# Fitting a nanobody to a helical surface of a DUF7667 protein

A surface that mixes charged, amide and nonpolar side chains asks two things of a binder: it must cover the hydrophobic groups, and it must replace the water stripped from the polar ones. The largely helical site examined here, on a DUF7667 family protein from Paenibacillus, posed this problem to a nanobody.

Target sequence: MFGIHSVHRRLAELTEKAERLGGYNKLSTNEQKEINHCLIVNAKITREVDELLQLSFIAYQANDTEWQMEICGRLDALRPKFT

Starting nanobody: EVQLVESGGGLVQPGGSLRLSCAASGFTFSYYGMYWVRQAPGKGLEWVATIMYDGITKYYVDSVKGRFTISRDNAKKSLYLQMNSLRAEDTAVYYCARGGLSYRGEPTLETLLPYRGQGTLVTVSS

Folding the sequences together gives this model.
């Protein structure tokens, strides 16, 4: 089952609403602040995933199975979960 | 305009210590994990240590565990490597590095860490 991160779900909802209204600037002030927060969180998650994938390659080249498993666990912790 | 400038290298006897520094500019330092990599004469790049953006999560290559400590100061945009109990095999040019946001082509240490400074030479010799 594919999970979608909550910030992506909220961005999709707000983008659809903005499309109907004719632009993001037509959303309420609170909705615009919510978009900014979602964008900040998305950037943070993206950077962390990129870094873990870089470390995964390093651990693979070093043939360090314990480290590889640790990185997989950290990546899994960042995956969206159904709740 | 990502810039990384390493310093603190030098000549030291086996068993000695050095502290390397890296000054970062041209990016939001606190957003990124940082790396130390090194290149011994006639060899390719070797990963040495990583500190994630949080300043807490740290990783080391087995050959330096217990001897090297990576740290960062986000306010000063600075990365550090404390090297203790130095050995001849630690002789290398040490580079401060930051990962790219994405890569293309074959994954190598060079392609995954495209941002590196000029390096600082550490020589461990009797």
């Amino acid at each position: 089952m594919f999970g979608i991160h909550s910030v992506h779900r909220r961005l999709a909802e707000l983008t659809e609403k903005a499309e109907r209204l004719g632009g993001y600037n037509k959303l309420s002030t609170n909705e615009q602040k919510e978009i900014n927060h979602c964008l900040i969180v998305n950037a943070k998650i993206t950077r962390e995933v990129d870094e873990l994938l870089q470390l995964s390659f390093i651990a693979y080249q070093a043939n360090d199975t314990e480290w590889q498993m640790e990185i997989c666990g950290r990546l899994d912790a960042l995956r969206p979960k159904f709740t | 305009e990502v810039q990384l400038v390493e310093s603190g290298g030098g000549l030291v006897q086996p068993g000695g210590s050095l502290r390397l520094s890296c000054a970062a500019s041209g990016f939001t330092f606190s957003y990124y994990g940082m790396y130390w990599v090194r290149q011994a004469p006639g060899k390719g790049l070797e990963w040495v240590a990583t500190i994630m953006y949080d300043g807490i999560t740290k990783y080391y290559v087995d050959s330096v565990k217990g001897r090297f400590t990576i740290s960062r100061d986000n306010a000063k945009k600075s990365l550090y490597l404390q090297m203790n109990s130095l050995r001849a095999e630690d002789t290398a040019v040490y580079y401060c590095a930051r990962g790219g946001l994405s890569y293309r082509g074959e994954p190598t240490l060079e392609t995954l860490l495209p941002y590196r400074g000029q390096g600082t030479l550490v020589t461990v010799s009797s």

All structures and binding outcomes described here came from computation, and none was measured. Residues are numbered sequentially along each chain, without an antibody numbering scheme. Each trial mutated the incumbent, the best design so far, and was compared with it.

## Trial 1: G99L and G100D

Adjacent glycines in the binder's third complementarity-determining region (CDR3) became leucine and aspartate. Their original contacts were unknown, because the starting design could not be placed reliably on the target. Predicted binding was about the same, and the start remained the incumbent. The added side chains did not settle the placement.

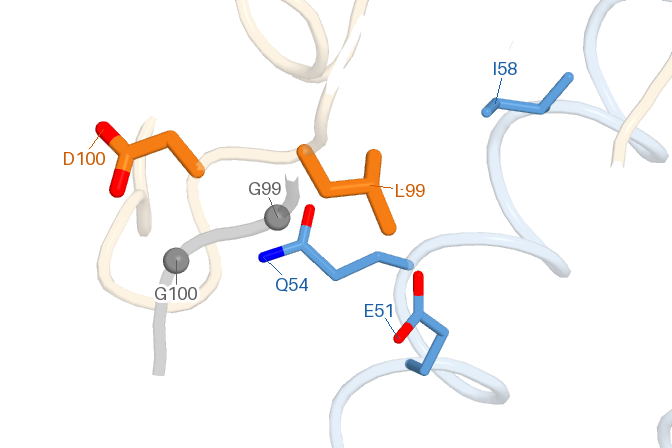
G99L and G100D with target E51, Q54 and I58; close-ups show old side chains in gray, new ones in orange and target residues in blue. In every panel, a dashed line is a polar contact in that particular model; the text follows the consensus of the predictions, so the two can differ.

## Trial 2: G33A

G33 in CDR1, also without known contacts, gained a methyl group. The variant scored level with the incumbent and was not kept. The backbone of A33 formed a hydrogen bond to target E51, but this brought no evident advantage.

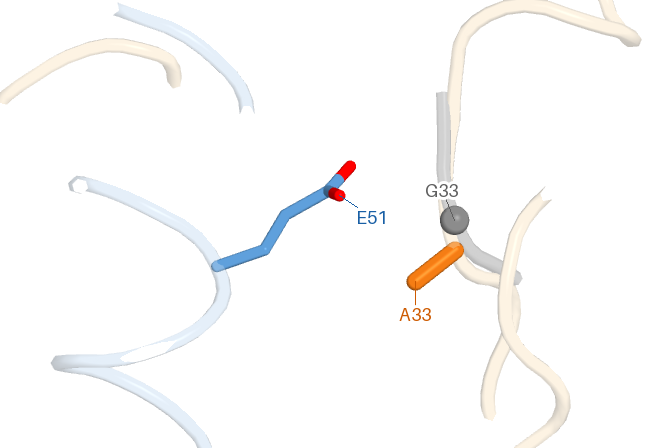
G33A with target E51.

## Trial 3: Y59F and L113M

Y59 in CDR2 lost its hydroxyl, and L113 in CDR3 became the more flexible methionine. Neither had an established partner. The predicted effect was neutral, and both mutations were dropped. The binding mode was still undefined.

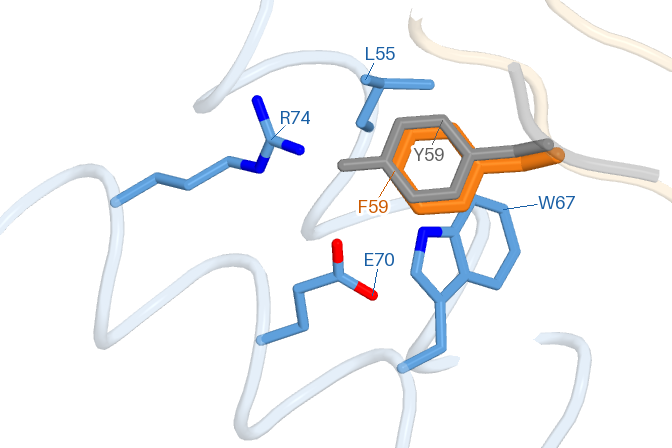
Y59F with target L55, W67, E70 and R74.

## Trial 4: Y31N and G100S

Small polar residues replaced Y31 in CDR1 and G100 in CDR3, whose contacts were unresolved. The pair came out even in the prediction and was discarded. No dependable structure showed whether either new group found a partner.

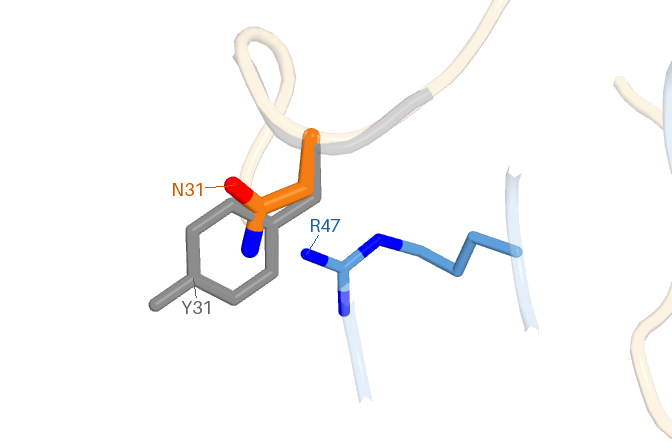
Y31N with target R47.

## Trial 5: G100S

The same serine was then introduced alone. Predicted binding again hardly moved, and glycine stayed. Although the placement remained uncertain, this suggested that the preceding result had not concealed large opposing effects.

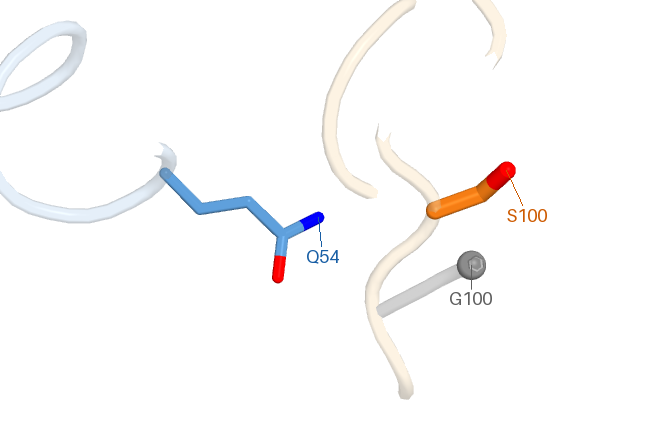
G100S with target Q54.

## Trial 6: G99N and G100H

The two CDR3 glycines became asparagine and histidine, both able to donate and accept hydrogen bonds. The variant scored alongside the incumbent and was set aside. Like the earlier replacements here, these produced no well-defined complex.

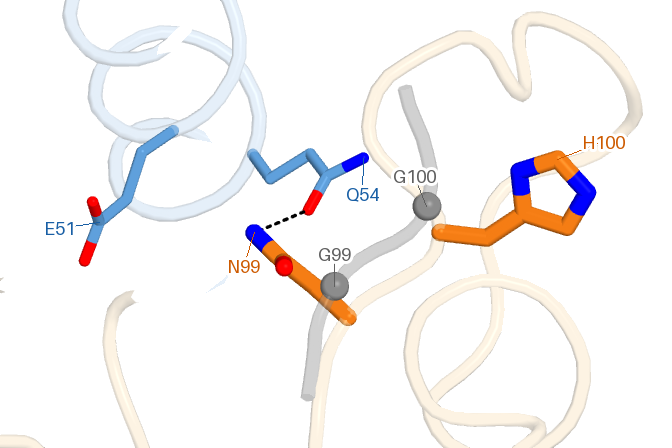
G99N and G100H with target E51 and Q54.

## Trial 7: Y32F

Y32 in CDR1, with no partner yet assigned, kept its ring but lost its hydroxyl. The predicted effect was negligible, so tyrosine was retained. Without a reliable orientation, the hydroxyl's role could not be judged.

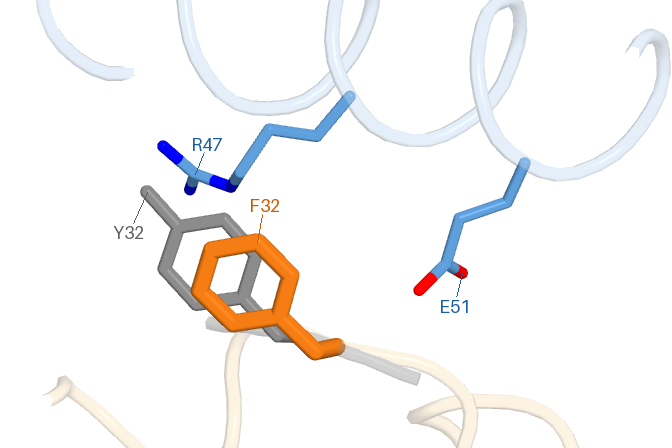
Y32F with target R47 and E51.

## Trial 8: G33L and Y35R

In CDR1, leucine replaced G33 and arginine replaced Y35, neither of which had known contacts in the incumbent. Predicted binding was weaker, and the starting design stood. The variant's placement was also uncertain, so contacts could not explain the loss, though added bulk or charge may have contributed.

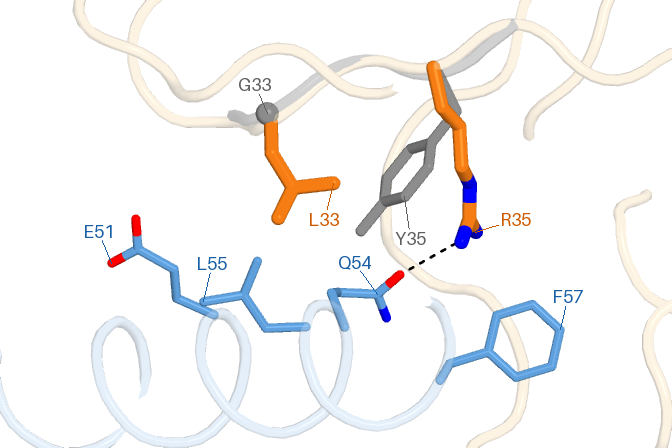
Y35R and G33L with target E51, Q54, L55 and F57, the old binder superimposed on the new pose.

## Trial 9: Y53V and P107L

The binder's Y53 in CDR2 became valine and P107 in CDR3 became leucine, again at positions without defined partners. The variant came out ahead in the prediction and became the incumbent.

The nanobody now had a defined position, with L107 resting against target F57 and V53 making no persistent contact. Leucine plausibly suited the nonpolar face of that ring, but removing the tyrosine or freeing the backbone from proline could also have mattered. Neither mutation was tested alone.

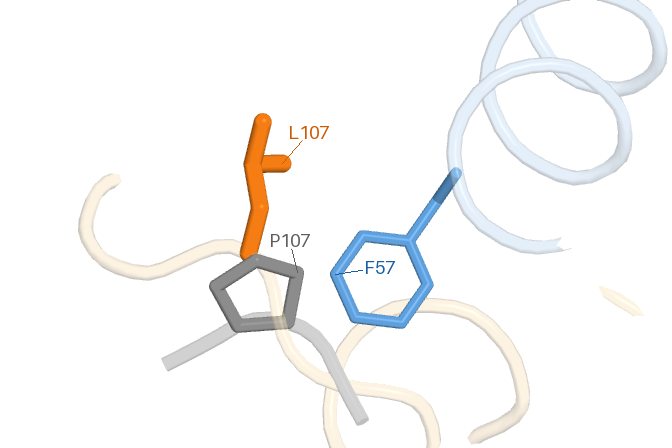
P107L with target F57.

## Trial 10: G99H and Y103P

In CDR3, histidine replaced G99, which had grazed target Q54, and proline replaced Y103, which had lightly touched target D50 and L53. The predicted effect was negative, and the pair was rejected. The defined binding mode disappeared. Crowding near Q54 was one possible cause, although this trial could not separate it from the proline's effect on the loop.

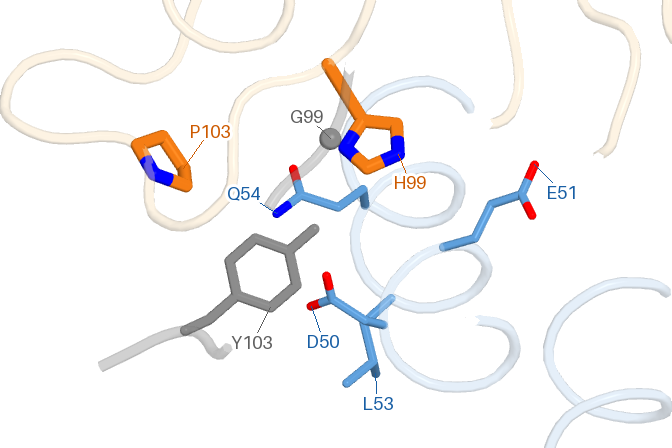
G99H and Y103P with target D50, E51, L53 and Q54.

## Trial 11: Y32H and Y59W

Y32, which lay against target R47, became histidine. Y59, which contacted target W67 and hydrogen-bonded to target E70, became tryptophan. The variant scored below the incumbent and was dropped. It could no longer be placed with confidence. Histidine may have offered R47 a poorer aromatic surface, or tryptophan may have been too large to fit beside W67.

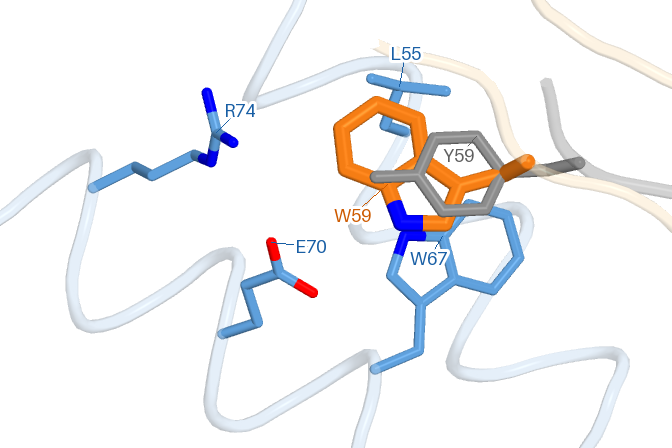
Y59W with target L55, W67, E70 and R74.

## Trial 12: Y59H

Y59, with its ring against target W67 and its hydrogen bond to target E70, was next changed to histidine alone. Predicted binding was far stronger, and the mutation was carried forward.

H59 preserved both interactions and added a hydrogen bond to W67. A compact imidazole can donate at one nitrogen and accept at the other, which probably suited the neighboring carboxylate and indole NH. Phenylalanine and tryptophan, tried earlier in combination with other mutations, cannot play this double role.

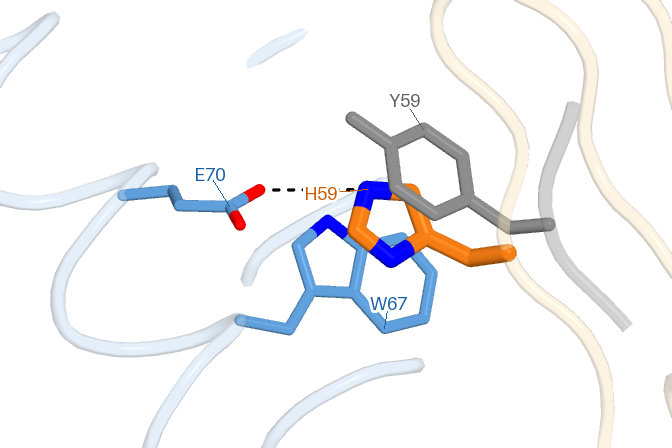
Y59H with target W67 and E70.

## Trial 13: Y31N and L101V

Asparagine replaced Y31, which rested on target R47, and valine replaced L101 in CDR3, which only brushed target D50. The pair came out behind in the prediction and was not adopted.

Both new residues kept those contacts. Elsewhere, the G33 backbone gained a hydrogen bond to target E51 and binder T50 met target L55, but H59 lost its bond to E70. That loss, or the removal of an aromatic face from R47, may have outweighed the gains. Y31N had seemed harmless in trial 4, perhaps because there was then no settled interface to disturb.

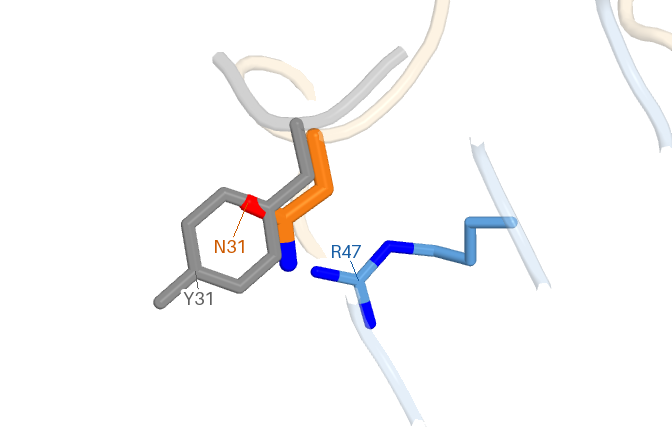
Y31N with target R47.

## Trial 14: L101V and Y103P

Two CDR3 mutations were combined at the fringe of the interface, where L101 skimmed target D50 and Y103 skimmed target L53. The variant scored above the incumbent and replaced it.

V101 and P103 remained marginal contacts, while the G33 backbone gained its hydrogen bond to target E51. That bond had also appeared in trial 13, so it was an insufficient explanation. Branched valine and cyclic proline may instead have restricted the loop to a useful shape. Each had previously belonged to a losing pair, which cast suspicion on their former companions, Y31N and G99H, without isolating either.

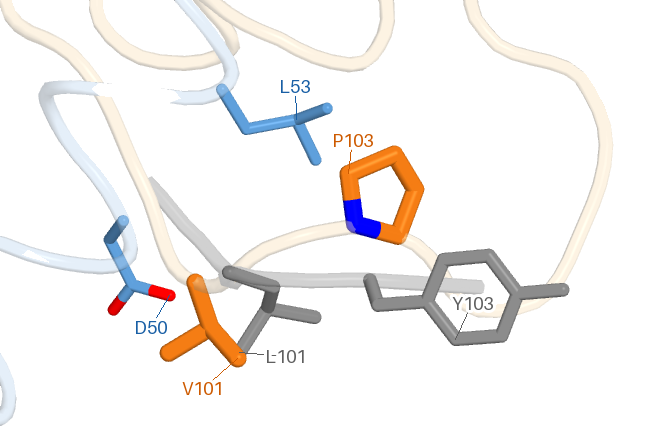
L101V and Y103P with target D50 and L53.

## Trial 15: G100Y and L112Y

Tyrosines replaced two CDR3 residues: G100, whose backbone hydrogen-bonded to target Q54, and L112, which nestled against target L53, Q54 and F57. Predicted binding was far weaker, and the incumbent was retained.

Both tyrosines made backbone hydrogen bonds to Q54, Y112 still contacted Q54 and F57, and binder T50 reached target L55. However, neither Y112 nor L107 packed against L53, and binder S102 lost a hydrogen bond to target D50. The large rings probably displaced CDR3 from its close fit along the helix.

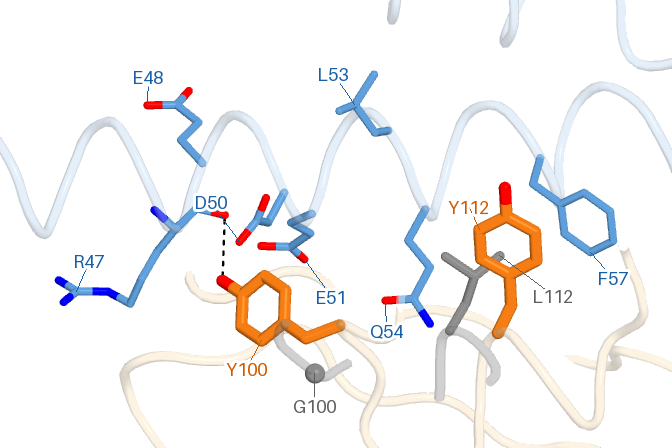
L112Y and G100Y with target R47, E48, D50, E51, L53, Q54 and F57.

## Trial 16: Y31V and Y35L

Two CDR1 tyrosines became aliphatic. Y31 had lain against target R47, while Y35 had hydrogen-bonded to target Q54 and covered target L55 and I58. The predicted effect was strongly negative, and neither mutation was kept.

V31 still contacted R47, but L35 scarcely reached Q54 and I58. Binder S102 lost its backbone bond to target D50, and L107 and L112 lost their packing with target L53. A new T50 contact with L55 and an L112 backbone bond to Q54 did not compensate. The loss of Y35's reach and hydroxyl seemed the likelier cause, although Y31V could have contributed.

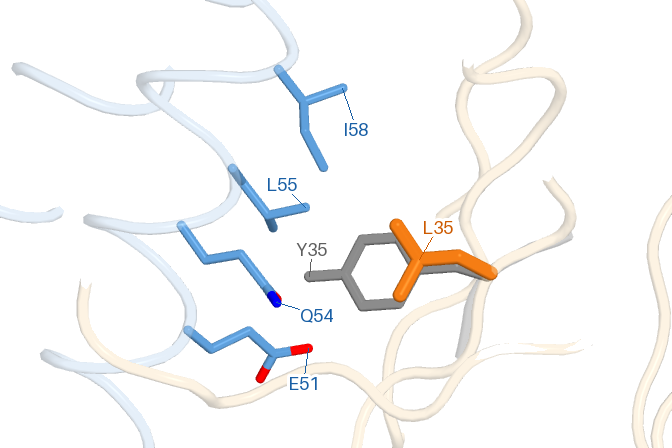
Y35L with target E51, Q54, L55 and I58.

## The resulting design and the preferences of the site

The best design was that of trial 14, which carried Y53V, Y59H, L101V, Y103P and P107L. It came out far ahead of the start in the prediction, with an interface modelled at moderate confidence.

Final nanobody: EVQLVESGGGLVQPGGSLRLSCAASGFTFSYYGMYWVRQAPGKGLEWVATIMVDGITKHYVDSVKGRFTISRDNAKKSLYLQMNSLRAEDTAVYYCARGGVSPRGELTLETLLPYRGQGTLVTVSS

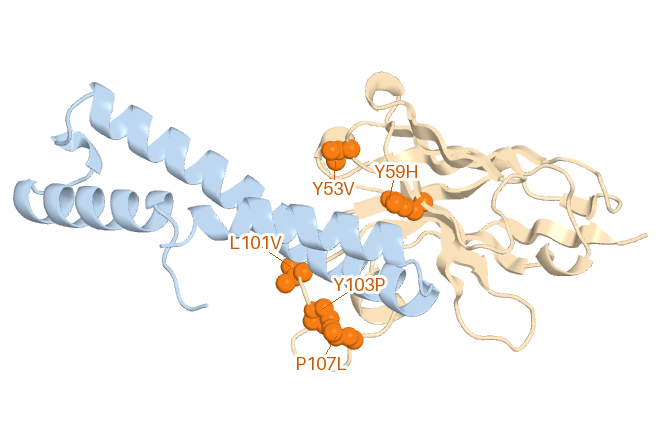
The final complex, with the target in pale blue, the binder in pale orange and side chains that differ from the start as orange spheres.

The predictions most clearly favored histidine at binder position 59, hydrogen-bonded to target W67 and E70; this was the only gain traced to a single mutation. They also favored designs with leucines along the target's nonpolar patch: L107 and L112 against L53 and F57. Binder L109, M52, W47 and T50 extended this cover over target L55, I58 and W67, but were never varied.

In CDR1, the favored design kept aromatic Y31 and Y32 against target R47, and Y35 bridging polar Q54 and nonpolar L55 and I58. Small residues supplied further hydrogen bonds, from binder G33 to target E51, G100 to Q54 and S102 to D50. Valine at 101 and proline at 103 were favored together, possibly for loop shape.

On the evidence of paired mutations, large rings at binder positions 99, 100 and 112, tryptophan at 59, and replacement of the CDR1 tyrosines by smaller or charged residues were expected to hurt. Overall, the predictions favored closely fitting hydrophobic side chains that left the surrounding hydrogen bonds intact.